The surface this nanobody covers belongs to a Rieske (2Fe-2S) domain-containing protein from Rhodopirellula sallentina. It is mostly loops, with a few strand residues, and mixes methionines and tryptophans with charged side chains. Every structure and binding change here is a computational prediction rather than an observation.

The target: MKDSIMSEYENVGKVSDFEENVGRAFSLGDRMVAVFRKGDDWYAIDDMCPHMGASLAEGHVEGTSVMCPWHAWRFCITDGTWEDNPRTKVDCFDVKVENDEVWVRPTPKSEPSDETA

The starting nanobody: QVQLQESGGGLVQPGGSLRLSCAASGRTSGLLPAGWFRQAPGKGREFVASIEWKGDGTDYTDSVKGRFTISRDNAKNTMYLQMNNLKPEDTATYYCARAFLYEYGDGYVFRVHWGQGTQVTVSS

Predicted starting complex, target first:
Amino acid sequence: MKDSIMSEYENVGKVSDFEENVGRAFSLGDRMVAVFRKGDDWYAIDDMCPHMGASLAEGHVEGTSVMCPWHAWRFCITDGTWEDNPRTKVDCFDVKVENDEVWVRPTPKSEPSDETA
Amino acid sequence: QVQLQESGGGLVQPGGSLRLSCAASGRTSGLLPAGWFRQAPGKGREFVASIEWKGDGTDYTDSVKGRFTISRDNAKNTMYLQMNNLKPEDTATYYCARAFLYEYGDGYVFRVHWGQGTQVTVSS
């Protein structure tokens, strides 16, 4: 595989290591990433809840929403949006499954604005 | 760009104390919660303590309550972890993390920055 995107992916285990709607946290590169399985769909968001640092992987998943276990902030696992303030989000990451192995690209999908005042 | 620098780790005997510092440098758009995490060899990175950057709210993992104290100096963009009565199970690399709010389209993204880590070793 010579795809430059694949050279950035890190293996987080096998499909069978993941339970439906149960997050798992991984230290990938210089960040913590929460990975979620929903059937054949896979999602990854920043694991650190921006409120007080709780692990979102330990949160309760209902539908596409994960609830921070400490103070009940809710984030959409598919796009990272903070449900109480949907213009604000956490970082999301690409997930890929090949040969029953799960791979995560730890580069955030979002590119912050570089506009100057 | 934002950078975080930990310091204050070292080798200490059981029952001893260390004070960790995490200094933020570069431009930041605001003050957001900050925390300490640790990772022992072969284990996942675990939460240790966090502090509201404004106000007095703190949280600690159960195994460090009463022994560790997180604090901050907003003028220096620095947070601290005072670790007392250290035990061998506290041996780990300690990382600081701070979320900053960046503009993204018409809204914002919380971006977490991590330091490079400082080693704490507790052994006789």
């Amino acid at each position: 595989m010579k795809d430059s995107i694949m050279s950035e992916y890190e293996n987080v285990g096998k499909v069978s290591d993941f339970e439906e709607n149960v997050g798992r946290a991984f230290s990938l590169g210089d960040r913590m990433v929460a990975v979620f399985r929903k059937g054949d769909d896979w999602y990854a968001i920043d694991d650190m809840c921006p409120h007080m640092g709780a692990s979102l992987a330990e949160g309760h998943v209902e539908g596409t929403s994960v609830m921070c276990p400490w103070h009940a902030w809710r984030f959409c696992i598919t796009d990272g949006t903070w449900e109480d303030n949907p213009r604000t989000k956490v970082d999301c990451f690409d997930v890929k499954v090949e040969n029953d192995e799960v791979w995560v690209r730890p580069t955030p999908k979002s590119e912050p604005s570089d506009e100057t005042a | 760009q934002v950078q975080l620098q930990e310091s204050g780790g070292g080798l200490v005997q059981p029952g001893g104390s260390l004070r960790l510092s995490c200094a933020a440098s570069g431009r930041t758009s605001g003050l957001l919660p900050a925390g300490w995490f640790r990772q022992a060899p072969g284990k996942g990175r675990e939460f240790v303590a966090s502090i509201e950057w404004k106000g007095d709210g703190t949280d600690y993992t159960d195994s460090v309550k009463g022994r560790f104290t997180i604090s901050r100096d907003n003028a220096k963009n620095t947070m601290y972890l005072q670790m007392n009565n250290l035990k061998p199970e506290d041996t780990a690399t300690y990382y600081c993390a701070r979320a900053f709010l960046y503009e993204y389209g018409d809204g914002y993204v919380f971006r977490v920055h991590w330091g490079q880590g400082t080693q704490v070793t507790v052994s006789s």

Numbering runs sequentially along each chain, without an antibody scheme. Mutations are always in the binder, and each variant is built from the incumbent, the best design so far.

Take P33F, K54D and T58K together. Pro33 in CDR1 rests on target His51 and Met52; in CDR2, Lys54 has no steady contact and Thr58 grazes Met52. Is the variant predicted to gain or lose affinity? It gains, and becomes the incumbent, carrying all three forward. Phe33 extends the contact to target Pro50 and Gly53, while Asp54 and Lys58 add none. The broader ring plausibly helps, though its effect is not isolated.

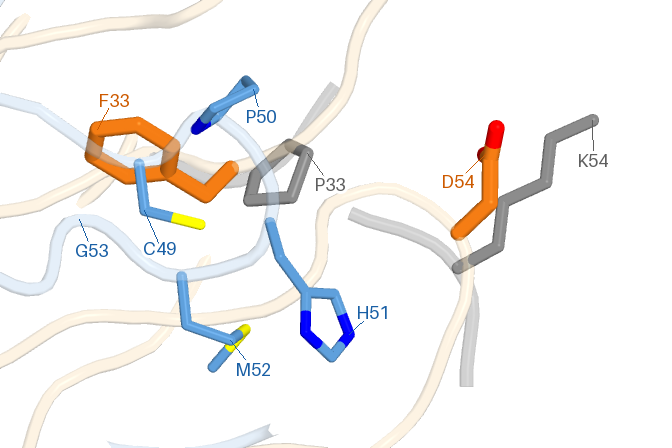
P33F and K54D with target Pro50, His51, Met52 and Gly53; old side chains are gray, new ones orange and target residues blue. Throughout, dashed lines are the polar contacts of just the one model drawn; the text counts only contacts that most of the models share.

Tyr104 in CDR3 lies against target Lys89, Ser110 and Glu111. Does Y104F strengthen or weaken the modelled complex? It weakens it. Phe104 keeps only Glu111, and binder Arg27 loses a salt bridge to target Asp114. A purely nonpolar ring may suit these polar surroundings less well.

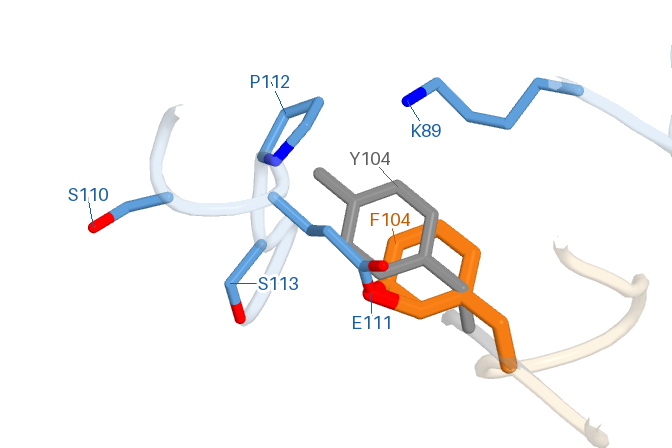
Y104F with target Lys89, Ser110 and Glu111.

Ser50 in CDR2 touches target Met52 and hydrogen-bonds to its backbone. Does S50Y outperform the incumbent in predicted binding? No, it underperforms. Tyr50 still touches Met52, but the hydrogen bond goes, as do binder Phe33's contacts with target His51 and Gly53. The ring probably crowds its neighbors.

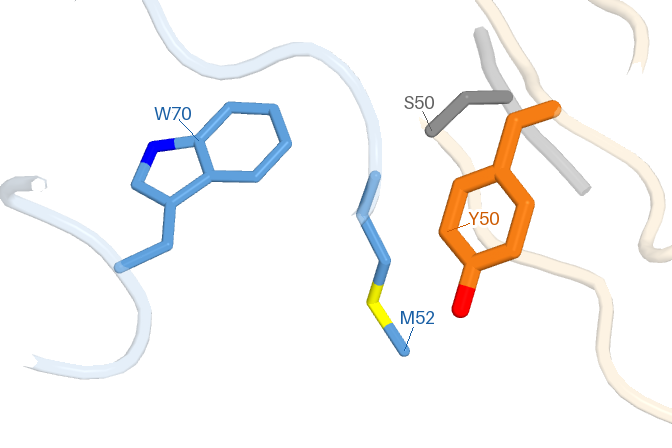
S50Y with target Met52 and Trp70.

Consider F33L, E103R and F110L. Phe33 covers target Pro50 through Gly53. In CDR3, Glu103 sits near the like-charged target Asp114, and Phe110 nestles among target Pro50, Trp82, Thr88 and Val90. Is this variant expected to retain less affinity than the incumbent? Yes, it retains less. Arg103 removes the like-charge pairing, but Leu33 reaches only target Met48 and Met52, and Leu110 packs only against Pro50. Lost aromatic coverage may outweigh any electrostatic relief.

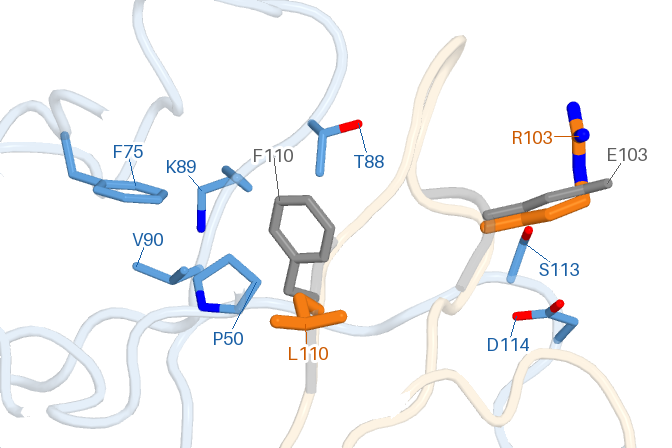
F110L and E103R with target Pro50, Thr88, Val90 and Asp114.

Ala99 in CDR3 only brushes target Pro50. Does A99R gain or lose predicted affinity? It gains, and Arg99 joins the incumbent. It forms a salt bridge with target Asp46, hydrogen-bonds to the backbone of Met48, and lies along Met48 and Pro50. A long basic side chain apparently supplies both nonpolar contact and a charge that alanine could not.

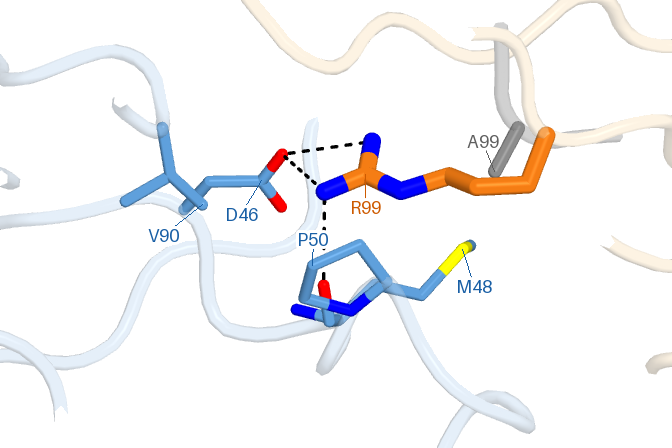
A99R with target Asp46, Met48 and Pro50.

Ile51 in CDR2 has only glancing contact with target Met52. Does I51M strengthen or weaken the computed complex? It weakens it greatly. Met51 is equally peripheral, and although binder Arg45 loses a hydrogen bond to target Ser27, the contacts hardly explain so large a drop. Perhaps isoleucine supports the binder's own fold.

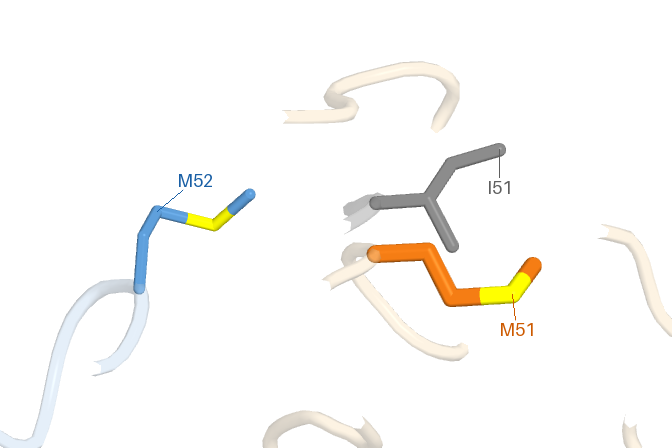
I51M with target Met52.

Now combine I51N, Y104F and R111Y. Ile51 skims target Met52, Tyr104 here just skims Glu111, and Arg111 in CDR3 forms a salt bridge with target Asp91. Is the variant predicted to outperform the incumbent? No, it underperforms. Asn51 stays marginal, Phe104 meets target Lys89 and Ser110, and Tyr111 trades the salt bridge for contact with Pro112. That trade may be costly, but the blame cannot be divided.

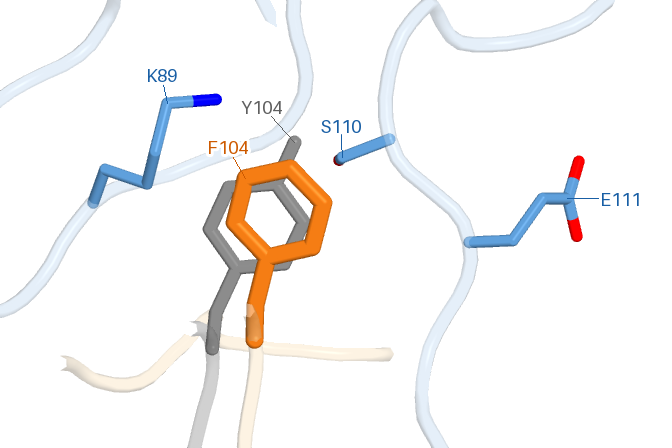
Y104F with target Lys89, Ser110 and Glu111, the old binder laid onto the new pose.

Val109 in CDR3 leans on target Lys89 and Val90. Does V109W retain less predicted affinity than the incumbent? No, about the same, so valine stays. Trp109 keeps those partners and reaches target Pro112, suggesting room for bulk but little reward for it.

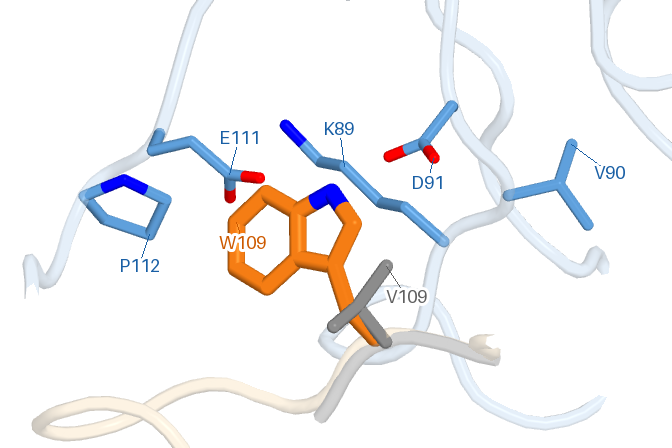
V109W with target Lys89, Val90 and Pro112.

Return to Ser50 and its hydrogen bond to the backbone of target Met52. Tell me whether S50R gains or loses affinity in the prediction. It loses a great deal. Arg50 preserves that bond, yet binder Phe33 parts from target Gly53, and framework Phe37 from target Met32. Taken with tyrosine, this suggests that a hydrogen bond is not enough: the side chain must also be small.

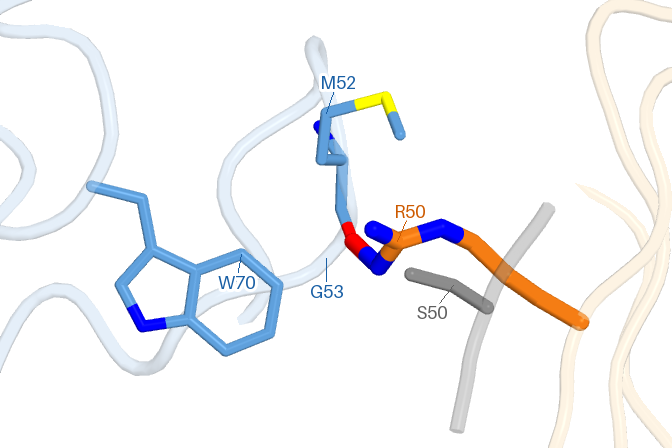
S50R with target Met52, Gly53 and Trp70.

Asp59 in CDR2 sits against target Trp70. Should we expect D59T to strengthen or weaken the complex? The prediction is a weaker complex. Thr59 touches the same tryptophan and no other contact changes, so the contacts leave this loss unexplained.

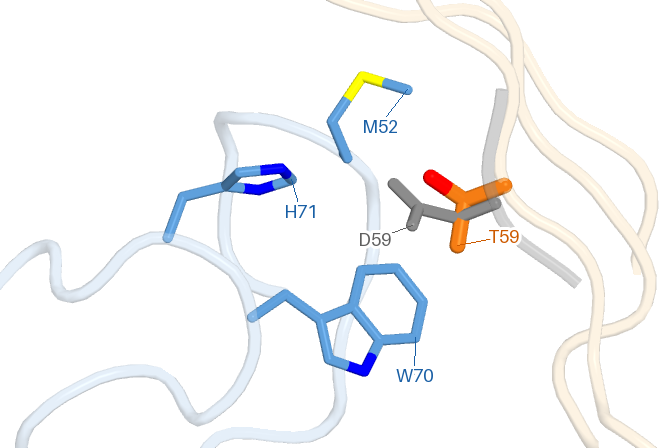
D59T with target Met52, Trp70 and His71.

Leu101 in CDR3 scarcely reaches target Thr88. Does L101I outperform the incumbent in modelled binding? No, they perform alike, and leucine remains. Ile101 settles more fully against Thr88, but reshaping a nonpolar side chain at this edge seems to matter little.

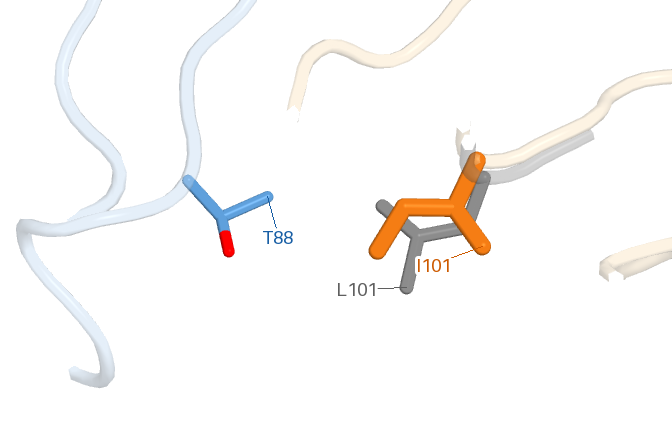
L101I with target Thr88.

Take F33Y, Y108S and V109L. Phe33 covers target Met48 and Pro50 through Gly53; Tyr108 in CDR3 makes backbone hydrogen bonds with target Arg87 and Lys89; Val109 touches Lys89 and Val90. Does the variant retain less computed affinity than the incumbent? Yes, far less. Ser108 keeps the backbone bonds and Leu109 adds target Asp91 and Pro112, but Tyr33 only grazes its patch. Its hydroxyl may fit poorly there, though the other mutations could contribute.

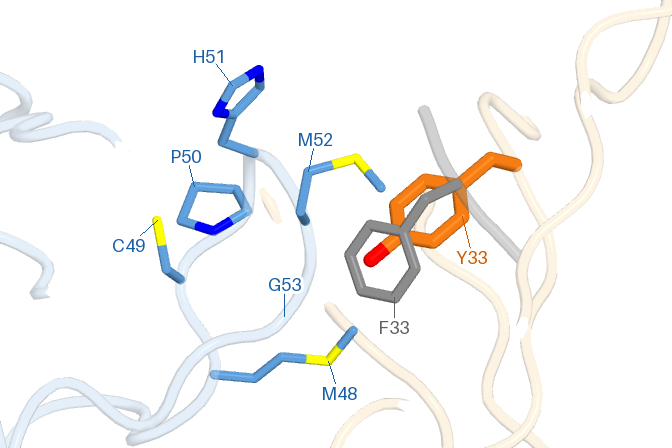
F33Y with target Met48 and Pro50 through Gly53.

Consider R99K, F110K and R111P. Arg99 and Arg111 pair with target Asp46 and Asp91 respectively, while Phe110 fills the patch around target Trp82. Is affinity predicted to rise or fall? It falls sharply. Lys99 keeps its salt bridge, but Lys110 and Pro111 make no steady contact, and binder Tyr108 loses its backbone bond to target Lys89. A charge at a largely nonpolar site and a backbone-constraining proline probably dislodge this stretch of CDR3.

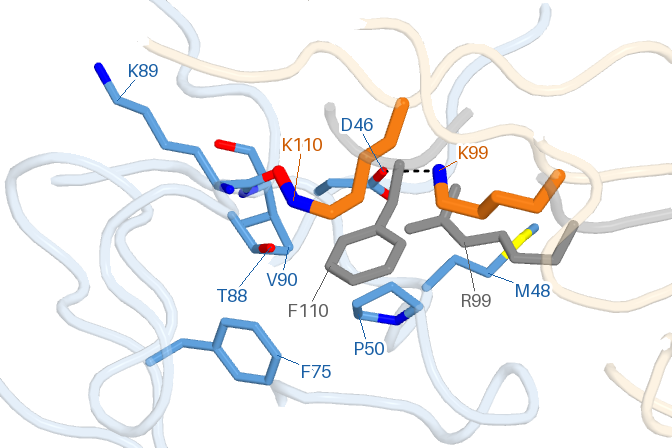
F110K and R99K with target Asp46, Met48, Pro50 and Val90.

What about R99K alone, replacing the arginine that engages target Asp46, Met48 and Pro50? Does it strengthen or weaken the predicted complex? It strengthens it, and Lys99 enters the incumbent. Lysine keeps the salt bridge, backbone hydrogen bond and packing, so the contacts do not explain its advantage; its slimmer tip may fit more easily. The preceding loss therefore points to F110K, R111P or both.

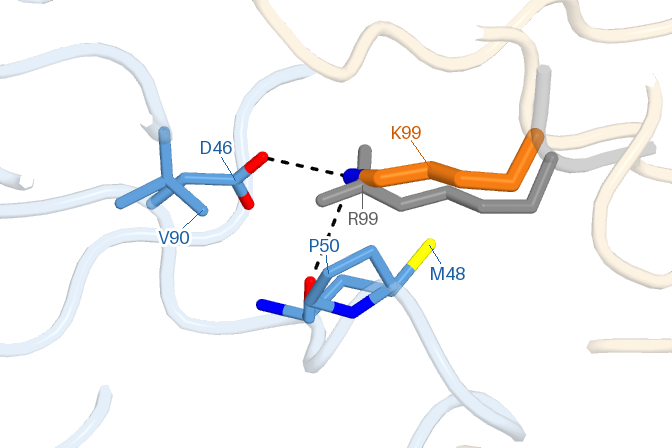
R99K with target Asp46, Met48 and Pro50.

Tyr104 now touches target Lys89 and Ser110 through Pro112, hydrogen-bonding to the Ser110 backbone. Does Y104H outperform the incumbent in predicted binding? No, they perform alike, and tyrosine stays. His104 has no steady target contact, so those interactions appear dispensable. Since phenylalanine fared worse, polarity may matter more here than any particular contact.

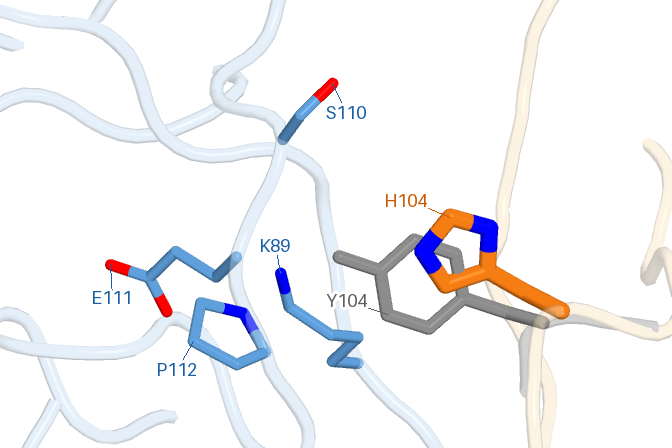
Y104H with target Lys89, Ser110, Glu111 and Pro112.

The best design overall carries P33F, K54D, T58K and A99K. It is predicted to bind far better than the start, with a confidently modelled interface.

Its sequence: QVQLQESGGGLVQPGGSLRLSCAASGRTSGLLFAGWFRQAPGKGREFVASIEWDGDGKDYTDSVKGRFTISRDNAKNTMYLQMNNLKPEDTATYYCARKFLYEYGDGYVFRVHWGQGTQVTVSS

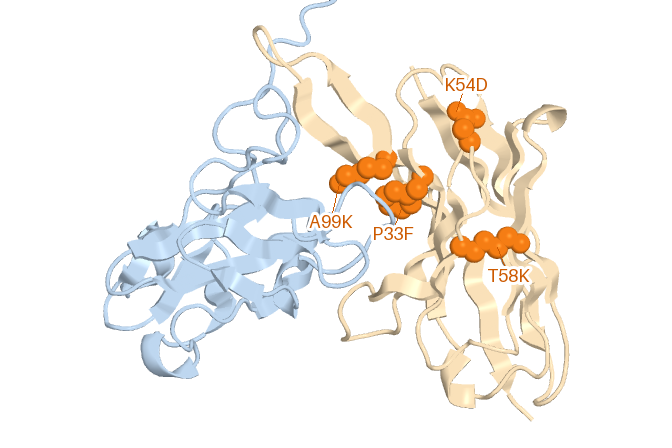
The final complex, with the target pale blue, the binder pale orange and side chains that differ from the start as orange spheres.

So what does this target want? The predictions favor a long basic side chain at binder position 99, lysine over arginine, reaching across target Met48 and Pro50 to Asp46. They favor a small Ser50 against target Met52. With less certainty, because these positions changed only in combinations, they favor Phe33 over the target loop from Met48 to Gly53, Phe110 beside target Trp82, and Arg111 paired with target Asp91. Backbone hydrogen bonds from CDR3 to target Arg87 and Lys89, and framework packing on target Met32, Met48 and Trp70, complete the modelled interface.

In the binder, they also favor keeping Ile51 and Asp59 and a polar ring at 104, while isoleucine at 101 and tryptophan at 109 are tolerated without gain. They argue against bulk at 50, phenylalanine at 104, and placing lysine at 110 together with proline at 111.